# Reading a nanobody interface on an acyl carrier protein

We began with a nanobody modelled against an acyl carrier protein from Streptomycetaceae, possibly one domain of a larger protein. Every structure and binding outcome here came from prediction, and none was measured.

The target: MTAVPSPALPDVAQTVTARWMAVLQQDEELEDYTFFELGGTSIAASQLILQLGRDFGQRIPLTALTNHPTLRQFRDHLVQIVTR

The starting nanobody: EVQLVESGGGLVQAGDSLRLSCTASGRDLRHGNVAWFRQAPGKEREFVSVINMRNGNIDYADSVRGRFSISADSAKNTVYLQMNSLKPEDTAVYYCAVSFSGRNLPLSAPENFFHWGQGTQVTVSS

The two are predicted to dock like this:
Amino acid sequence: MTAVPSPALPDVAQTVTARWMAVLQQDEELEDYTFFELGGTSIAASQLILQLGRDFGQRIPLTALTNHPTLRQFRDHLVQIVTR
Amino acid sequence: EVQLVESGGGLVQAGDSLRLSCTASGRDLRHGNVAWFRQAPGKEREFVSVINMRNGNIDYADSVRGRFSISADSAKNTVYLQMNSLKPEDTAVYYCAVSFSGRNLPLSAPENFFHWGQGTQVTVSS
Repeated sequence: MTAVPSPALPDVAQTVTARWMAVLQQDEELEDYTFFELGGTSIAASQLILQLGRDFGQRIPLTALTNHPTLRQFRDHLVQIVTR
Repeated sequence: EVQLVESGGGLVQAGDSLRLSCTASGRDLRHGNVAWFRQAPGKEREFVSVINMRNGNIDYADSVRGRFSISADSAKNTVYLQMNSLKPEDTAVYYCAVSFSGRNLPLSAPENFFHWGQGTQVTVSS
């Protein structure tokens, strides 16, 4: 059953942003700062990846974050890999 | 990457005034919480003052309230600490720090700041 492939895009981006901001305890998106510039640690990075993996029902590699380290980059990348 | 450079430390006598500066490069401070901390020999790093650059809210440690004043010049990407009525107990290395995280984090705790300057020594003789 095609469970609505197109309508997932806004929900994916919103979920990524919400999890990112919660893990970093941000009150402002700051889309072009890296996860690590905003105080992210290896533990926080692992937490973020595991939470998103559960949210989307698929394994997300840590390299998705380390290769795309700003919110804008990471969010755009996850939209692509989750909705493919 | 943001970098912070403190300046203005020195040796002064009790009762004197001194103004510290913290200038940032790499990132605009306008999205940050910028704080001064200090550390005397053998002591833990102690909160002095913080300014929220987005809304201008300011706080001070009780030990410096009324004597120290924090301010900012956003055009120069610089935060200042005016220190009046200095006491020997104010002797410490003074550090500038910035955090671009803010919501629900105690800004008096050094562990909530992720970018630090090298520090500037302030020595107050009696």

Numbering runs sequentially along each chain, without an antibody scheme.

The nanobody sat on an acidic stretch of loop and helix. From CDR1, its Arg27 formed a salt bridge with target Glu37, hydrogen-bonded to the Asp32 backbone and lay against Tyr33, while its His31 met target Glu28 and Leu30. From CDR2, Arg54 paired with target Asp27 and Glu28. CDR3 ran across the site, with Phe100 on target Tyr33, Ser101 bonded to the backbone of target Leu38, and His115 against target Glu37.

Each mutant was compared with the parent sequence, meaning the best design up to that point.

## 1. R27Y/S101M

Against the target, R27Y/S101M was predicted to perform worse than the parent sequence. Tyrosine lacks the charge that paired the binder's Arg27 with target Glu37, and methionine lacks Ser101's hydroxyl. The mutant could not be placed reliably, so its new contacts were unknown.

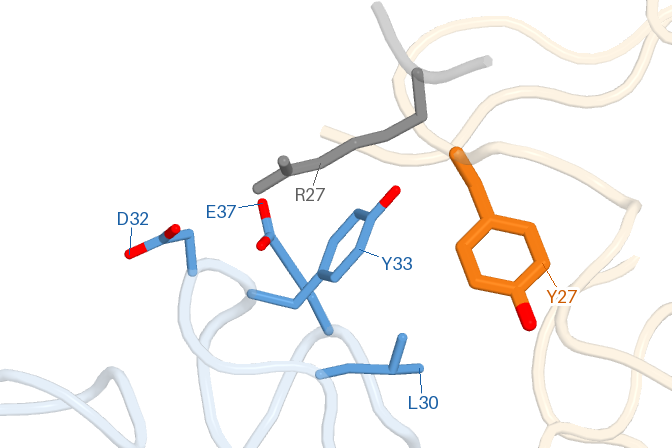
R27Y beside target Leu30, Asp32, Tyr33 and Glu37, with the old side chain gray, the new one orange and the target's residues blue. Throughout, dashed lines are the polar contacts of just the one model drawn; the text goes by what most predictions agree on, which may be fewer bonds.

## 2. R27S/R54G

The computed effect of R27S/R54G on binding was a reduction. Both nanobody arginines had formed salt bridges, which neither serine nor glycine can do. That plausibly explains the loss, although the pose was uncertain and the substitutions could not be separated.

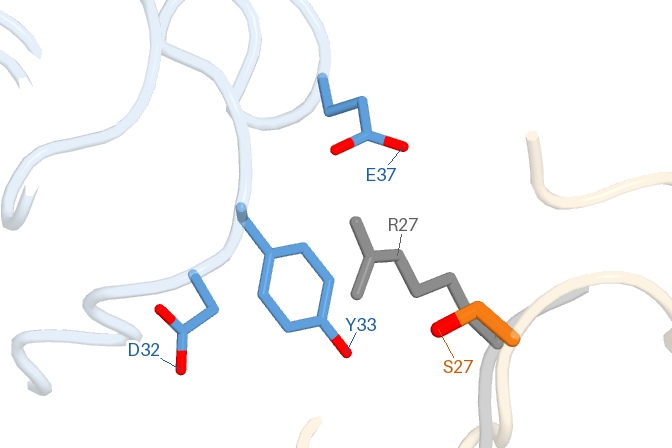
R27S laid onto the earlier design's pose, with target Asp32, Tyr33 and Glu37.

## 3. S101D

The likely effect of S101D was weaker predicted binding. The binder's serine had hydrogen-bonded to the backbone of target Leu38. No dependable pose emerged, but a carboxylate probably sat poorly against this already acidic surface.

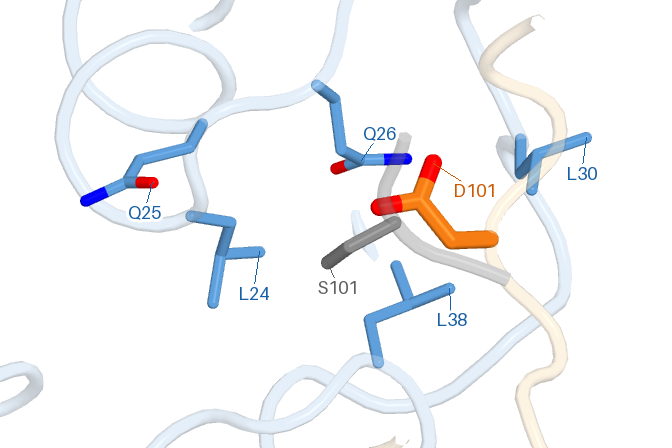
S101D near target Gln25, Gln26 and Leu38.

## 4. F100Y/G102H

As a result of F100Y/G102H, predicted affinity was gained. In CDR3, Tyr100 kept the ring contact with target Tyr33 and added a bond from its own backbone to target Gln26. Gly102 had only grazed the target. His102 nestled against target Gln26, Asp27 and Glu28, hydrogen-bonding to Gln26 through its backbone and to both the side chain and backbone of Asp27.

There were costs: the binder's Arg54 lost target Glu28, Ser101 lost its hydrogen bond, and Arg103 replaced Leu105 against target Gln25. Filling an empty spot with a polar ring may have outweighed these, though neither substitution was tried alone. Both were carried forward.

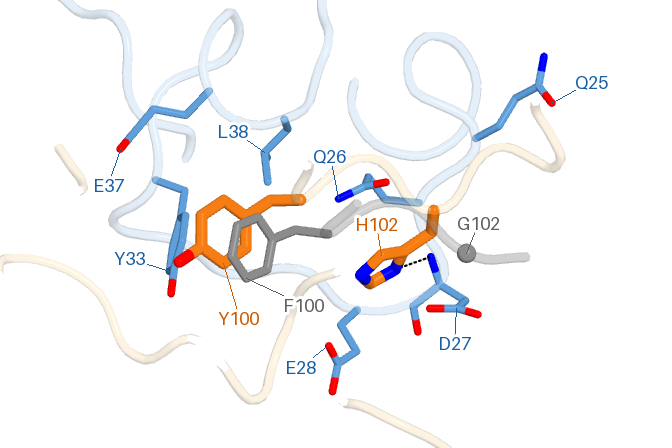
G102H and F100Y with target Gln26, Asp27, Glu28 and Tyr33.

## 5. R27I/R103Q

The R27I/R103Q mutant performed far worse in the prediction than the new parent sequence. It removed two positive charges from the binder, one paired with target Glu37 and one on a side chain resting against target Gln25. Its placement was unresolved.

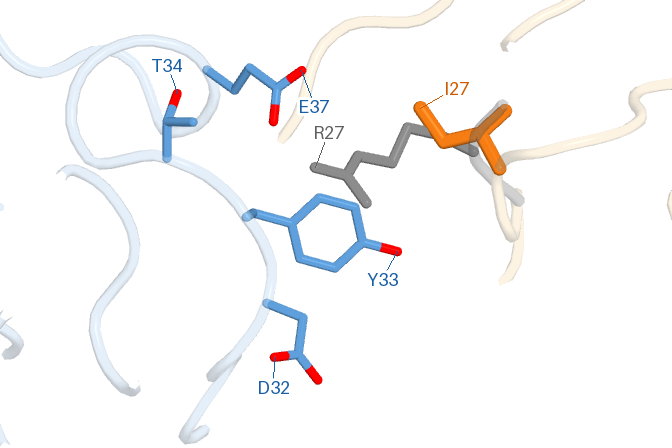
R27I among target Asp32, Tyr33, Thr34 and Glu37.

## 6. R27I

The modelled effect of R27I alone was a large reduction in binding, so this substitution needed no help from R103Q to do harm. The pose was again unreliable, but a short, branched hydrocarbon can supply neither the salt bridge to target Glu37 nor a side-chain hydrogen bond to Asp32.

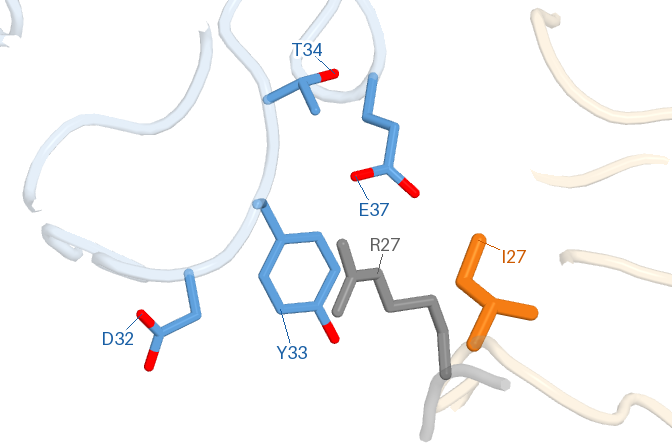
R27I overlaid on the earlier design's pose, beside target Asp32, Tyr33 and Glu37.

## 7. S101E

With S101E, binding was expected to get much weaker. By now the binder's Ser101 only brushed target Gln26, Leu38 and Gly39, leaving little contact to lose. Although the mutant had no settled pose, this suggests that the added bulk or negative charge was the trouble.

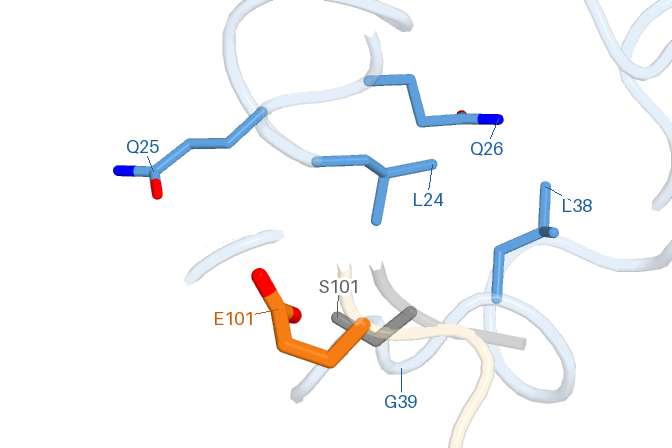
S101E near target Gln26, Leu38 and Gly39.

## 8. R27M/S101F

With R27M/S101F, a great deal of predicted affinity was lost. Methionine kept some of the reach of the binder's Arg27 without its charge, while phenylalanine put a large ring where serine had been. Either could have been responsible, and no trustworthy complex was available to decide.

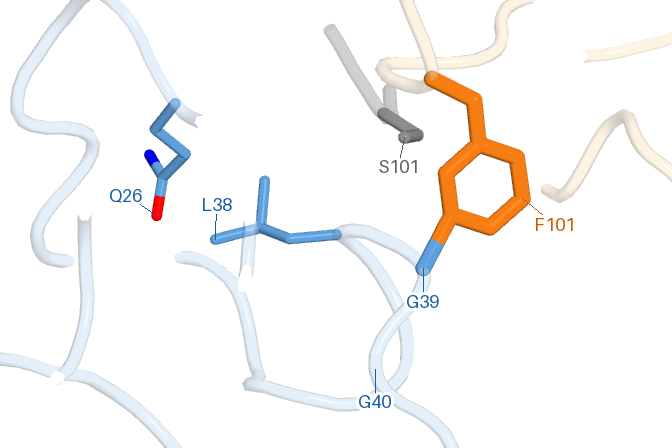
S101F with target Gln26, Leu38, Gly39 and Gly40.

## 9. H31V

The H31V mutant was computed to perform worse than the parent sequence. In CDR1, His31 had rested on target Leu30. Valine is more hydrophobic but shorter, and perhaps could not replace the flat ring, though its pose was too uncertain to tell.

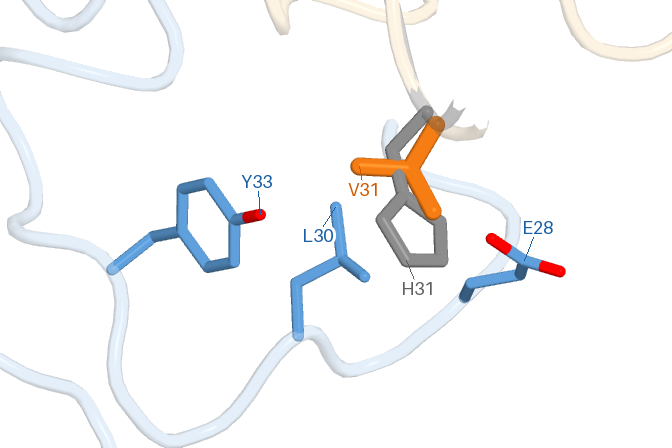
H31V beside target Glu28, Leu30 and Tyr33.

## 10. R27P/D28N

The predicted effect of R27P/D28N was a steep drop in binding, with no clear docking arrangement. The binder's Asp28 had scarcely met target Tyr33. Proline seems the likelier cause, since it removes Arg27's polar groups and constrains the CDR1 backbone, but the pair was not separated.

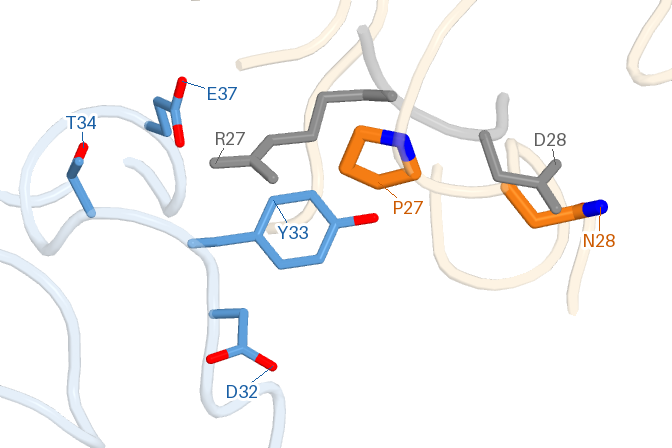
R27P and D28N with target Asp32, Tyr33, Thr34 and Glu37.

## 11. R54Y/Y100W

R54Y/Y100W was expected to make binding much weaker. The first substitution removed the charge that paired CDR2 with target Asp27, and the second enlarged the ring lying on target Tyr33. Without a credible pose, lost attraction could not be distinguished from crowding.

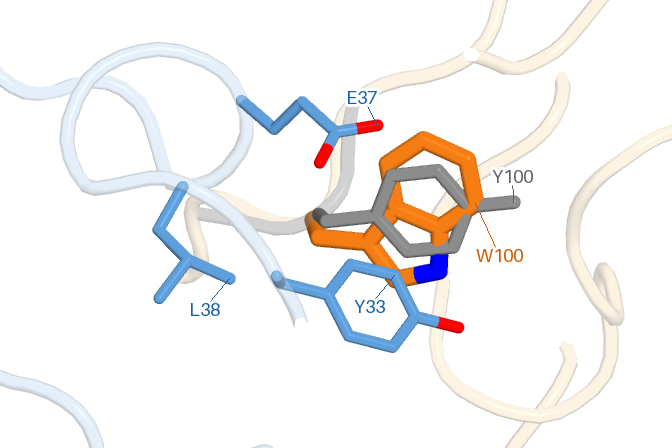
Y100W laid onto the earlier design's pose, with target Tyr33, Glu37 and Leu38.

## 12. R27K/R54N

As a result of R27K/R54N, modelled affinity fell sharply, and the binder's position became doubtful. Lysine keeps Arg27's charge but lacks the broad guanidinium group suited to reaching target Asp32 and Glu37 together. However, Asn54 also gave up the salt bridge to target Asp27, so lysine itself could not be judged.

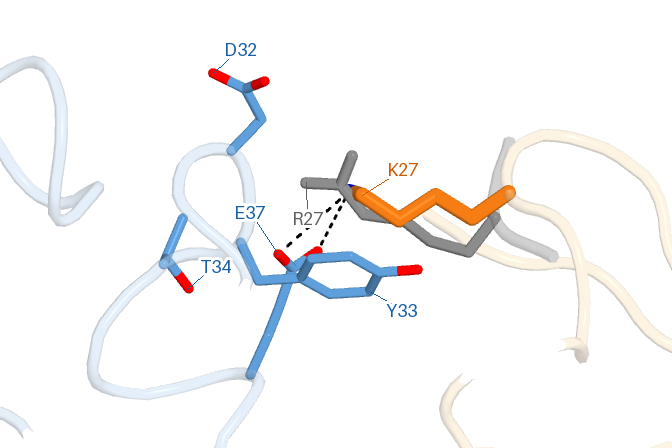
R27K among target Asp32, Tyr33, Thr34 and Glu37.

## 13. D28E/S101A

Against the target, D28E/S101A was predicted to perform better than the parent sequence. The binder's Glu28 grazed target Tyr33 just as aspartate had, and Ala101 lightly met target Gln26, Glu37, Leu38 and Gly39. The binder's Glu1 also came near the like charge of target Glu37. These contacts did not explain the gain, though they showed that position 101 could do without a hydroxyl. Both substitutions were kept.

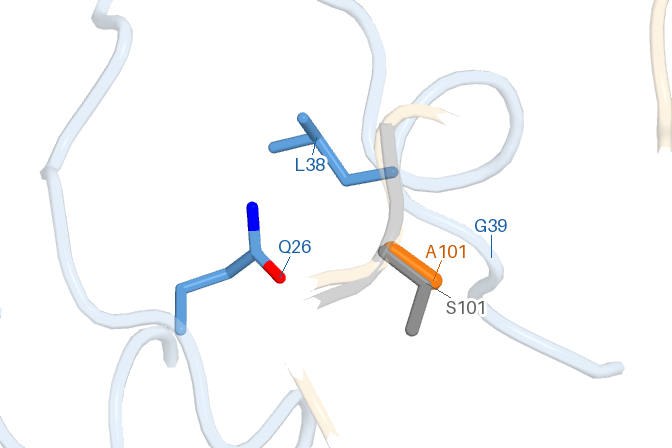
S101A near target Gln26, Leu38 and Gly39.

## 14. Y100N/R103L

The computed effect of Y100N/R103L, judged against the updated parent sequence, was a large reduction in binding. Asparagine removed the binder's ring from target Tyr33. Leucine replaced an arginine that now lay against target Gln25 and Gly39 and hydrogen-bonded to the Gly39 backbone. Either loss may have mattered, and the mutant's pose remained undetermined.

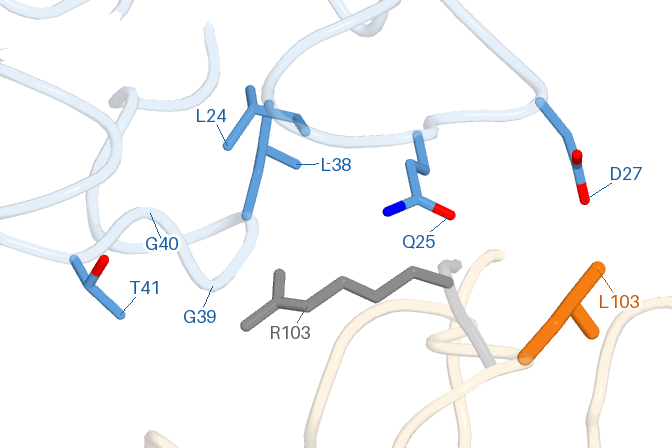
R103L overlaid on the earlier design's pose, near target Gln25, Asp27 and Gly39.

## 15. R27I

In this parent sequence, the likely effect of R27I was again much weaker predicted binding, with no reliable placement. The binder's Arg27 had still held target Asp32, Tyr33 and Glu37, and the intervening changes apparently had not made it dispensable.

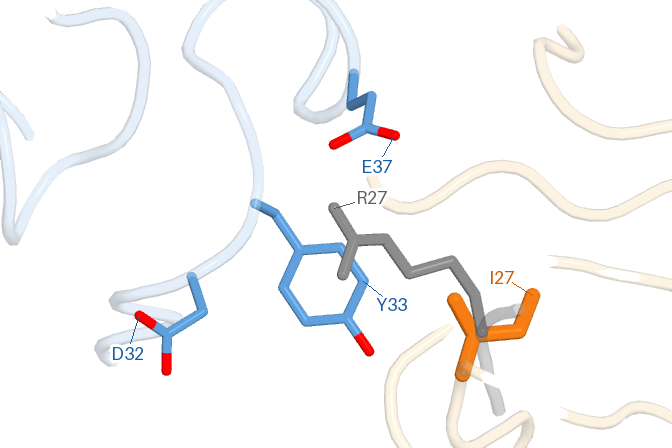
R27I beside target Asp32, Tyr33 and Glu37.

## 16. F114V

As a result of F114V, predicted affinity was gained. In CDR3, Phe114 had made only glancing contact with target Phe36 and Glu37, whereas valine packed against Glu37. The neighbouring His115 gained a hydrogen bond to that glutamate, and the binder's Glu1 no longer sat close to it. The smaller side chain may have let the loop settle more snugly. This substitution was kept.

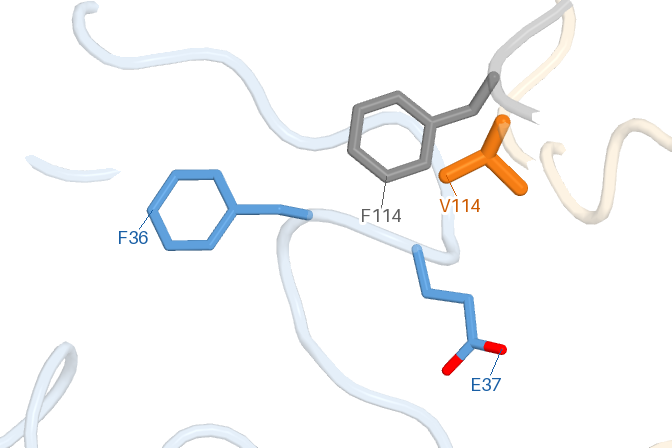
F114V with target Phe36 and Glu37.

## What this target wants

The best design combined D28E/F100Y/S101A/G102H/F114V. It was predicted to bind far better than the start, with a confidently modelled interface.

Its sequence: EVQLVESGGGLVQAGDSLRLSCTASGRELRHGNVAWFRQAPGKEREFVSVINMRNGNIDYADSVRGRFSISADSAKNTVYLQMNSLKPEDTAVYYCAVSYAHRNLPLSAPENFVHWGQGTQVTVSS

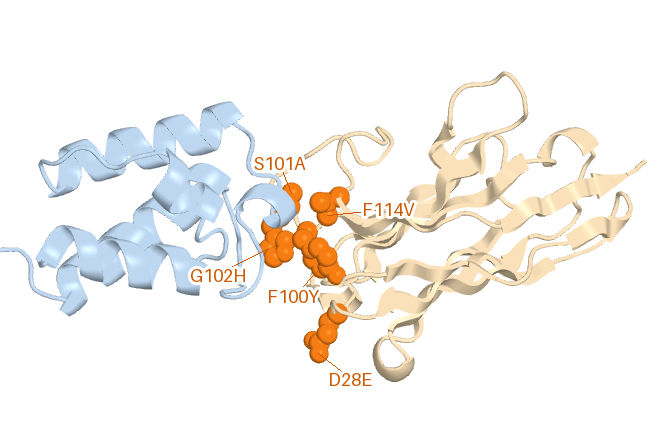
The final complex, with the target pale blue, the binder pale orange and the side chains that differ from the start as orange spheres.

The predictions favor a binder that meets this acidic surface with positive charges and hydrogen-bond donors. The clearest case is binder Arg27, which ties together target Asp32, Tyr33 and Glu37. Every mutant lacking it fared worse, although only isoleucine was tried alone. Arg54 opposite target Asp27 and Arg103 against target Gln25 and Gly39 also look worth keeping, on the weaker evidence of paired substitutions.

They also favor rings at three binder positions: His31 on target Leu30, Tyr100 on target Tyr33, and His102 along target Gln26 to Glu28. Near target Glu37, compact Val114 is preferred to phenylalanine, with His115 supplying a hydrogen bond.

Finally, they favor a small, uncharged residue at binder position 101. What they argue against is acid there, probably bulk as well, and trading away the arginines that face the target's carboxylates.